A valine in a proline-rich loop is the most distinctive residue of this site on slr1840, an uncharacterized protein from Synechocystis sp. The starting design, a helical minibinder of 113 residues, gathers side chains from two helices around it.

Target sequence: MRQILIAPDSFKGTLSAGEVCQIALDVLAPEFDCVAHPLADGGEGTLEAIANNLDGQWQTVRVQGPLPDQTVDACYLWLPQEETAVIEMARASGLPLVPVGEHNPEIATSYGTGELITHAARRGAKQIQLAIGGSATNDAGLGLLMALGWQFLDSQGQSVGWGGQALGKVAEIIPPVLNAFPQVTVLCDVTNPFYGANGAAQVYAPQKGADPAMVQRLDQGLRHFARVVREFDGFEINFPRAGAAGGMGGGVAWALETKIESGFTAIAKLTQLEQAMAGCDLVITGEGCFDHQSPQGKVVGGVLELAKKINKPAIIVAGQCQLSQTVLPNVLKIFSLVGPDMPLEKALQHPQTALKKRLVQVKQYLIQSQN

Starting binder: SDEVEELARAIHYLAKIIWQIARILRKRGDKDAADKLRELAERIRDLAEKFEETGNPEYLKQAAELVEEVAELIDEVLEKAEKTGDPKLAKFAEELAEFIEQLAERLEELAEK

Backbone model:
Amino acid sequence: MRQILIAPDSFKGTLSAGEVCQIALDVLAPEFDCVAHPLADGGEGTLEAIANNLDGQWQTVRVQGPLPDQTVDACYLWLPQEETAVIEMARASGLPLVPVGEHNPEIATSYGTGELITHAARRGAKQIQLAIGGSATNDAGLGLLMALGWQFLDSQGQSVGWGGQALGKVAEIIPPVLNAFPQVTVLCDVTNPFYGANGAAQVYAPQKGADPAMVQRLDQGLRHFARVVREFDGFEINFPRAGAAGGMGGGVAWALETKIESGFTAIAKLTQLEQAMAGCDLVITGEGCFDHQSPQGKVVGGVLELAKKINKPAIIVAGQCQLSQTVLPNVLKIFSLVGPDMPLEKALQHPQTALKKRLVQVKQYLIQSQN
Amino acid sequence: SDEVEELARAIHYLAKIIWQIARILRKRGDKDAADKLRELAERIRDLAEKFEETGNPEYLKQAAELVEEVAELIDEVLEKAEKTGDPKLAKFAEELAEFIEQLAERLEELAEK
Repeated sequence: MRQILIAPDSFKGTLSAGEVCQIALDVLAPEFDCVAHPLADGGEGTLEAIANNLDGQWQTVRVQGPLPDQTVDACYLWLPQEETAVIEMARASGLPLVPVGEHNPEIATSYGTGELITHAARRGAKQIQLAIGGSATNDAGLGLLMALGWQFLDSQGQSVGWGGQALGKVAEIIPPVLNAFPQVTVLCDVTNPFYGANGAAQVYAPQKGADPAMVQRLDQGLRHFARVVREFDGFEINFPRAGAAGGMGGGVAWALETKIESGFTAIAKLTQLEQAMAGCDLVITGEGCFDHQSPQGKVVGGVLELAKKINKPAIIVAGQCQLSQTVLPNVLKIFSLVGPDMPLEKALQHPQTALKKRLVQVKQYLIQSQN
Repeated sequence: SDEVEELARAIHYLAKIIWQIARILRKRGDKDAADKLRELAERIRDLAEKFEETGNPEYLKQAAELVEEVAELIDEVLEKAEKTGDPKLAKFAEELAEFIEQLAERLEELAEK
């Protein structure tokens, strides 16, 4: 009996990666030995995908929200066997937590994310996977670092306070005296530098509520902070990916010696995707991608690349096939949910039915290939 | 390699703390001590980077020797802070001295393996 690894992304807006796996198990498992391995790319569904693969414990902590007078109940995933915490910054410092009309990256703080890190460290974490997408902030991680005991002082020797507005005030940096801290890996897929035309403020602050004048002030604050860091210990903070999450990528790389990995790579390593795939004869992967304007998903691309590396055949099930004729040599067939028998509107209205229909066709294809 | 990576991060972090105390000493007019500490911090950081690149434990042994030299300078800072009645600097220097001692012991232990 063939062993089949089911390793999909979520079908965003319609089905979680876990739901996709369950439908595939219901269709295929009577005839094939199926192993579910739901995935994510560091964005939507990351903690849930990991929780489906590993024995994890949800931790809920009351922390500082993005606005100074706001507290939130934020959760992260504790993996005791791996001695690892998986933290999504957006759950403590994310833009969705800020009421519409109150979006302001000059005020928003990352302090609550630092409080989650502190809680995980006290829980026993040796490693932290920090997903930084969806932030409300442009503070370069100042709030996060202050929660860890860092002091950022102005020319008068007083705390610069929180938010992007604080960056330009920094004159002195006082690190805490710590003898141990968990290893932090930042999950990051954007390449923007810290400041400048393609930097954090210019590219991302507008969607966080910044008008053009505020964007200019935030970019100048980031430039000033970069100078202070260079004077402090010679670190050049304006590197690719440093601008992620309002400069968080650069700030924590400098202060905490973080590693930066793609979200998919980090999740695949943590869930031991390669080992699971090596134990299977075939991989089925997929993504929602119902809009032909969307680029290929990082999960599907990463799964296919790994499958090619270890010589495993693959089948793709997707909302619409944007991977038509230019696929890896190890791809046996591509099944699109949308097709002549399933128009786009019908597939969006009935995604479970559309997926099940294509998975029945996958089953029929696999049975015929045995004969 | 997890213990090695943790130790390398600790060495990099130590360099940041040494730079901070060197800055404090320069503001107080103790330029010679500040310059010595900055130079040691740079050499320690450089050795940590070379160890990360090569895996050669001799870089850890060299780093441990420099860390001990820093410890001696920090003891002088602590003595001076006590004489001038600066309890915040004295507490900071004392905490740093304890961190340095633990780090030096870990560096030598790892280099012997």

That valine, target V177, meets binder I17 on helix 1 and F92, E95 and F99 on helix 4. Helix 1 also covers the target's aromatic W150 and F232 and reaches its acidic D233 and E257. Nothing was assayed, so all structures and effects on binding are a model's predictions.

## Mutant 1: positions 9 and 12

The binder changes from R to N at position 9 and H to Y at position 12, and is far inferior to the start by the score. Originally, R9 hydrogen-bonds to the backbone of target F181 and rests against Q183, while H12 lies against target E257. Asparagine may be too short to replace arginine, but the mutant cannot be placed reliably, and neither substitution can be blamed alone. The start remains the running best.

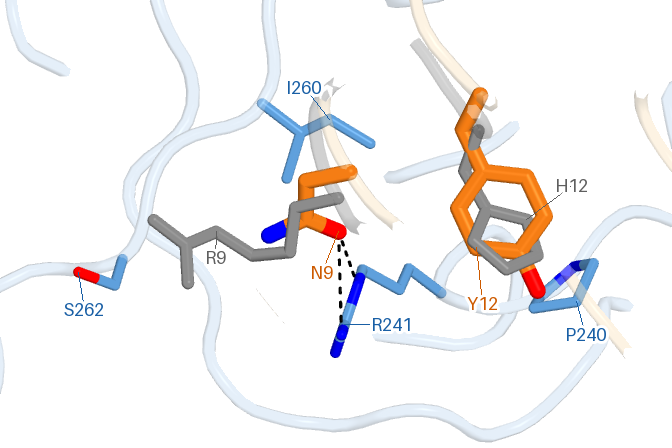
R to N at position 9 and H to Y at position 12, with the old binder laid onto the new pose, old side chains gray, new ones orange, and target P240, R241, I260 and S262 blue. These views use one predicted model apiece and draw its polar contacts as dashes; the discussion ignores those that don't recur across predictions.

## Mutant 2: positions 17 and 19

With I to Y at position 17 and W to R at position 19, the binder is predicted to bind much more weakly. In the running best, I17 touches target V177 and W19 lies against target D233. Tyrosine might crowd the loop, or arginine might be a poor substitute for a ring despite the nearby acid. With no dependable pose, both remain guesses.

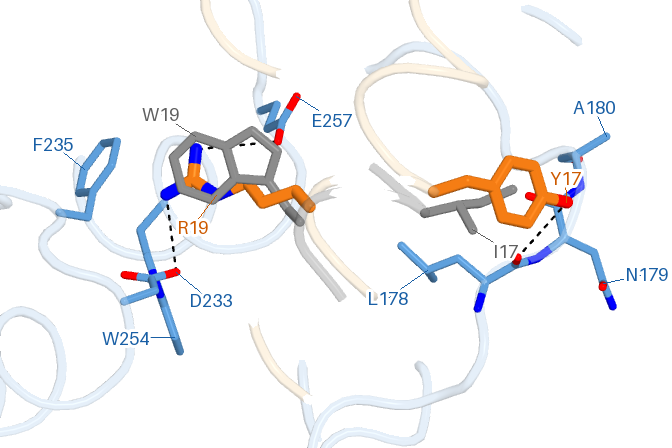
I to Y at position 17 and W to R at position 19, with the old binder overlaid on the new pose, near target L178, N179, D233 and W254.

## Mutant 3: positions 17 and 23

Pairing I to S at position 17 with R to F at position 23 leaves the score about level. The small serine only grazes target V177. F23 lies against target E231 and F232 but cannot make arginine's hydrogen bonds to their backbones.

The binder shifts, losing its salt bridge to target K259 and its bond to F181 while gaining backbone hydrogen bonds at target L256 and D233. These changes may offset one another. Neither substitution is kept.

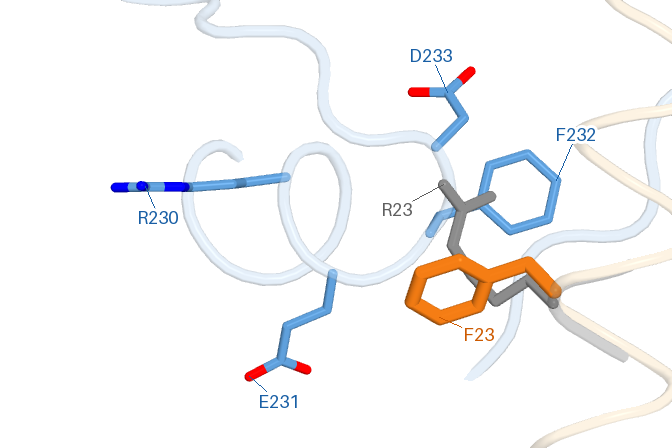
R to F at position 23, with the old binder overlaid on the new pose, beside target R230, E231, F232 and D233.

## Mutant 4: positions 17 and 102

The substitutions are I to L at position 17 and Q to E at position 102, and the mutant is far superior by the score. Leucine keeps the contact with target V177 and also reaches P175, so branching farther from the backbone may suit this nonpolar stretch of loop.

Binder Q102 hydrogen-bonds to target N179, whereas E102 scarcely meets it, and binder R23 loses its bond to the backbone of target E231. The contacts thus suggest a benefit only for leucine, but the pair does not isolate it. Both substitutions enter the running best.

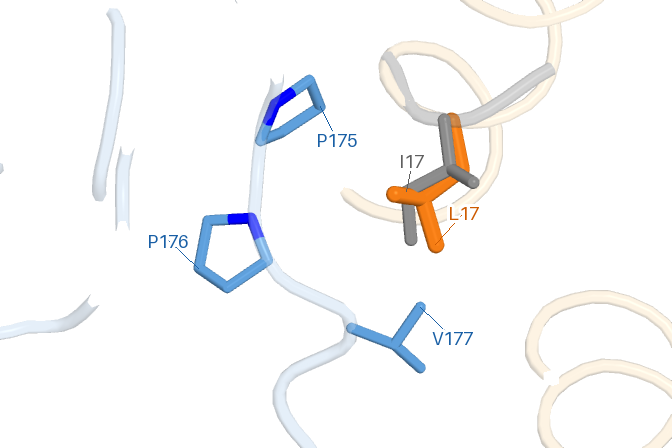
I to L at position 17, beside target P175, P176 and V177.

## Mutant 5: positions 9 and 102

R to Q at position 9, together with E to Q at position 102, is predicted to bind far more weakly than the new running best. R9 hydrogen-bonds to target Q183 and the F181 backbone and lies against E257, surroundings that suit a long, positive donor. The mutant adopts another pose, in which neither glutamine holds a lasting contact.

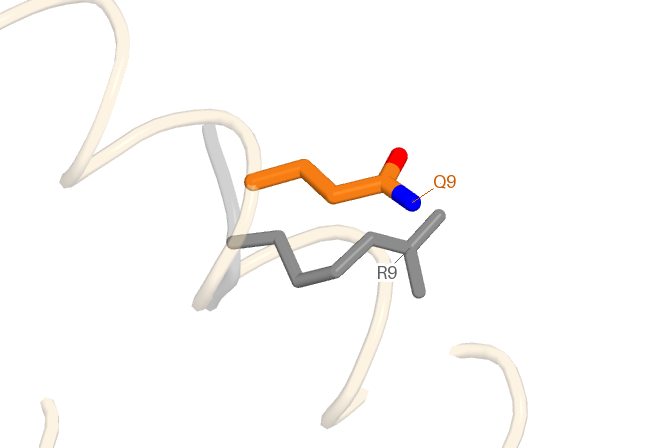
R to Q at position 9, with the old binder overlaid on the new pose and no target residue near enough to draw.

## Mutant 6: positions 95 and 102

Changing E to M at position 95 and E to Q at position 102 gives a far inferior score. Binder E95 rests on target V177, and methionine would seem a reasonable partner for a valine. No trustworthy pose emerges, however, and the contacts leave the loss unexplained.

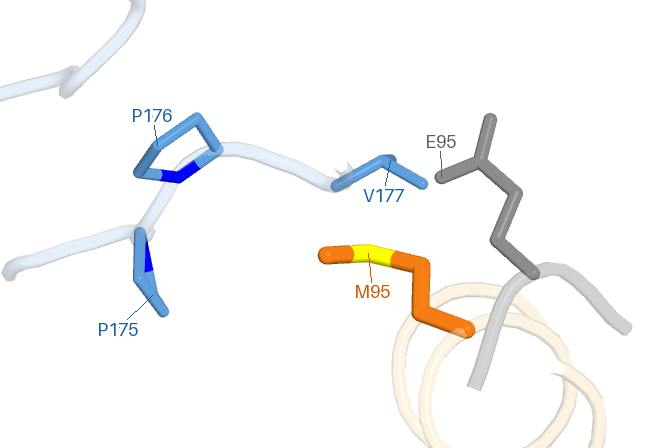
E to M at position 95, with target P175, P176 and V177.

## Mutant 7: positions 9 and 102

This mutant carries R to V at position 9 and E to Q at position 102, and its predicted binding is much weaker. The binder again sits differently, with neither new residue steadily engaging the target. Valine lacks both the reach and the hydrogen-bonding groups of arginine, which plausibly matters near target F181 and Q183, though position 102 may share the blame.

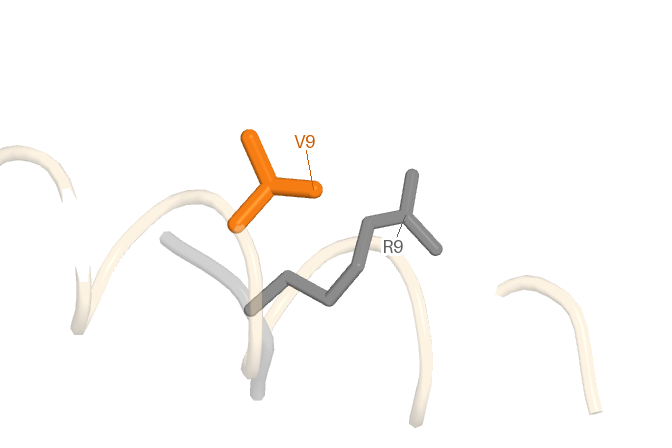
R to V at position 9, with the old binder overlaid on the new pose and no target residue within drawing range.

## Mutant 8: positions 27 and 102

K to R at position 27 with E to Q at position 102 is far inferior by the score. Binder K27 only brushes target E172 in the running best, and arginine preserves its charge, yet the mutant has no reliable pose.

Mutants 5 through 8 all restore Q102 and all fall sharply, even when the other substitution is conservative. This suggests that E102 matters more than its faint contact with target N179 implies, and it weakens the case against the accompanying substitutions. Mutant 4 remains the running best.

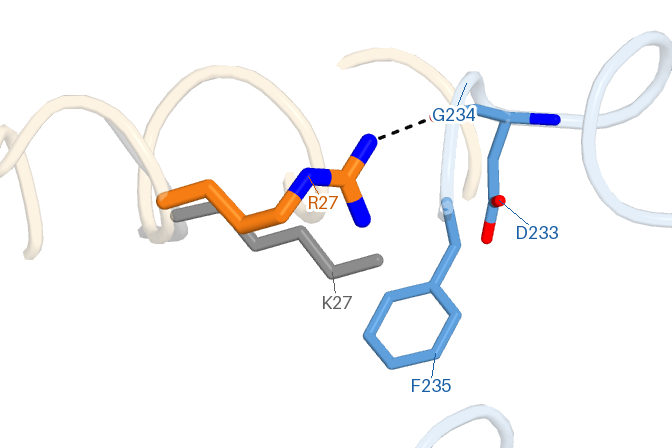
K to R at position 27, with the old binder overlaid on the new pose, near target D233, G234 and F235.

## Mutant 9: position 19

A single substitution, W to F at position 19, is predicted to bind more tightly. Both rings lie against target F232 and D233. Elsewhere, binder R38 on helix 2 gains hydrogen bonds to the backbones of target E231 and F232, and binder H12 gains one to E257. The smaller ring may let neighboring side chains settle closer while covering the same patch. F19 is carried forward.

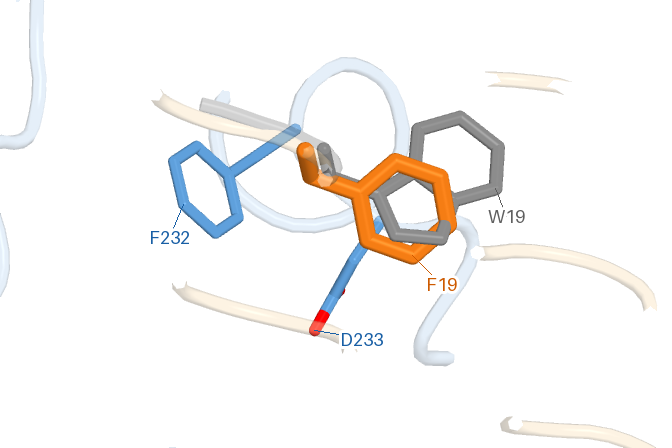
W to F at position 19, against target F232 and D233.

## Mutant 10: positions 19 and 45

With F to Y at position 19 and R to Y at position 45, the design is far inferior by the score. In the running best, F19 covers target F232 and D233, and R45 on helix 2 hydrogen-bonds to the D233 backbone. Removing that bond and a positive charge near an acid could be costly, but the mutant's pose is too uncertain to show it.

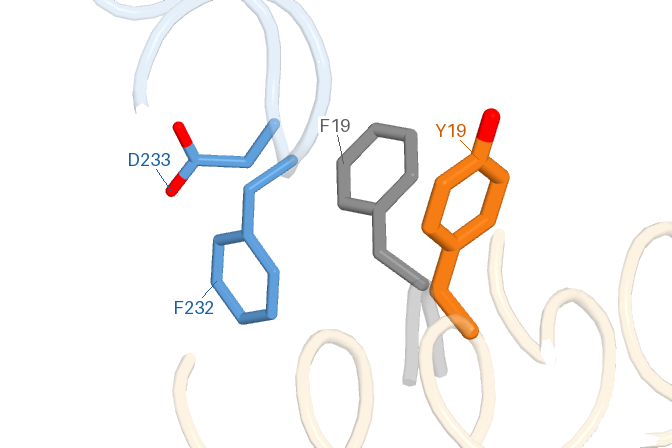
F to Y at position 19, with target F232 and D233.

## Mutant 11: positions 12 and 20

H to K at position 12 and Q to Y at position 20 together are superior by the score. K12 replaces histidine's hydrogen bond to target E257 with a salt bridge, and a close approach of like charges between binder E52 and target E257 disappears.

Y20 meets the same target residues as glutamine, I174, P175 and F232, but offers this nonpolar patch a broad ring. Either substitution could account for the gain, and both join the running best.

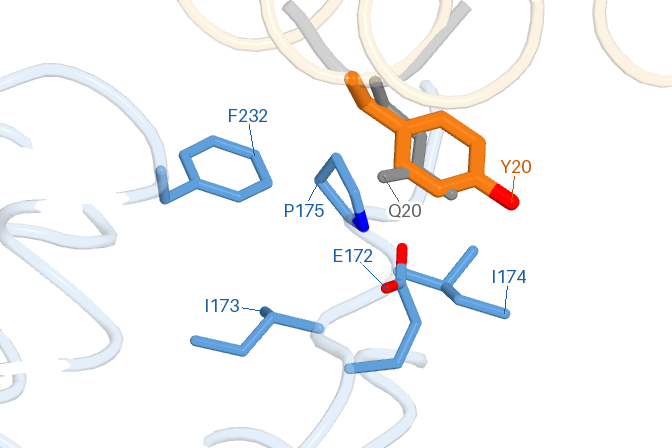
Q to Y at position 20, among target E172, I173, I174, P175 and F232.

## Mutant 12: positions 19 and 92

Substituting F to Y at position 19 and F to Y at position 92 leaves predicted binding about the same. Both rings keep their packing, and Y92 adds a hydrogen bond to the backbone of target P175. Binder E102 also bonds to target N179, and R23 meets target E172.

The new bonds may only repay the cost of taking polar groups out of water. Y19 is tolerated here, which points toward position 45 as the likelier problem in mutant 10. The running best is unchanged.

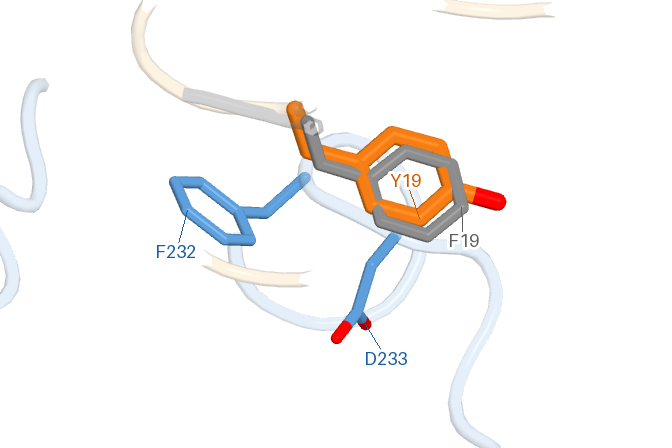
F to Y at position 19, next to target F232 and D233.

## Mutant 13: position 96

L to F at position 96 is about equal by the score. Like leucine, the larger ring only skims target V177. Binder K16 takes over from K12 in the salt bridge to target E257, and E102 bonds to target N179, while R9 loses its bond to target Q183 and F19 its contact with F232. The extra bulk appears to rearrange contacts without net benefit and is not kept.

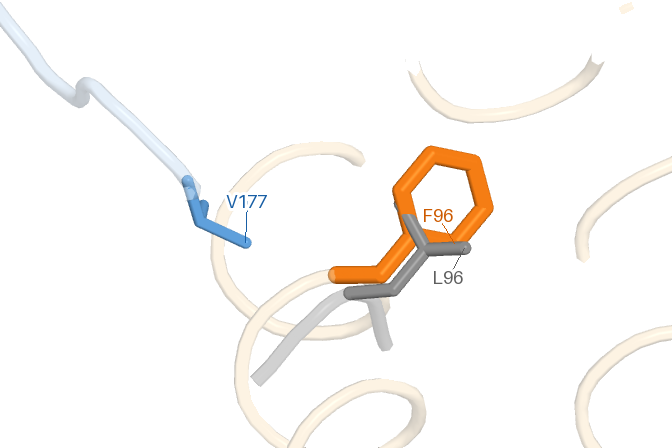
L to F at position 96, near target V177.

## Mutant 14: position 13

Y to V at position 13 is predicted to bind about as well as the running best. Tyrosine lies against target W150 and L178 and hydrogen-bonds to the P176 backbone, whereas valine makes no persistent contact. Binder F99 also loses touch with L178. A new salt bridge from binder K16 to target E257 may compensate, but the contacts do not fully explain the tolerance. Y13 stays.

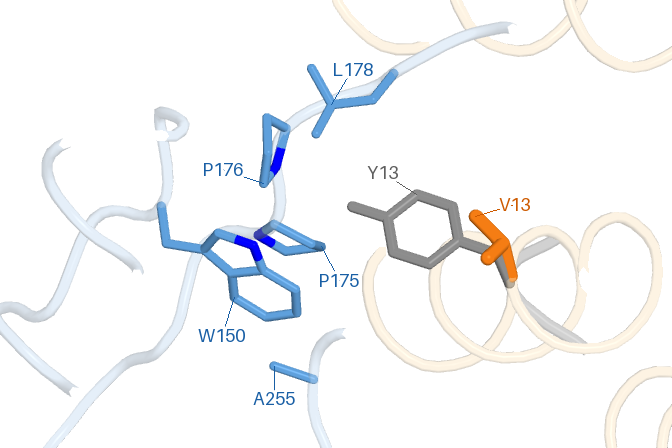
Y to V at position 13, with target W150, P175, P176, L178 and A255.

## The resulting design and its site

The best design overall is mutant 11, which is far superior to the start by the score. It carries H to K at position 12, I to L at 17, W to F at 19, Q to Y at 20 and Q to E at 102.

Final binder: SDEVEELARAIKYLAKLIFYIARILRKRGDKDAADKLRELAERIRDLAEKFEETGNPEYLKQAAELVEEVAELIDEVLEKAEKTGDPKLAKFAEELAEFIEELAERLEELAEK

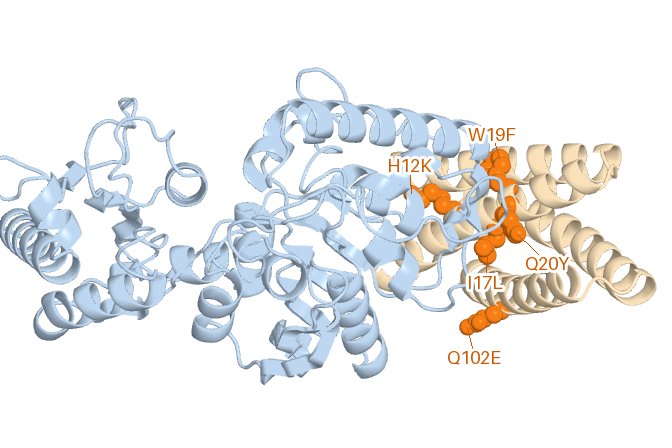
The whole final complex, with the target pale blue, the binder pale orange and side chains that differ from the start as orange spheres.

The predictions favor a largely nonpolar surround for target V177, supplied by binder L17, F92 and F99 with E95 alongside. Around target F232 they favor rings at binder positions 19 and 20. Phenylalanine over tryptophan at 19 is the only gain isolated to one substitution, since L17 arrives with E102 and Y20 with K12.

At the polar edges, the preferred design uses long, positive side chains: R9 toward target F181 and Q183, K12 toward E257, K16 toward D233, and R38 and R45 toward the backbone of F232 and D233. Glutamate at binder position 102 is worth keeping, although its contacts do not show why.

On the evidence of paired substitutions, the predictions disfavor shortening R9, restoring Q102, replacing R45 with tyrosine, and combining Y17 with R19. Extra hydroxyls at 19 and 92 or extra bulk at 96 bring no clear predicted gain, and position 13 accepts valine despite the contacts its tyrosine makes.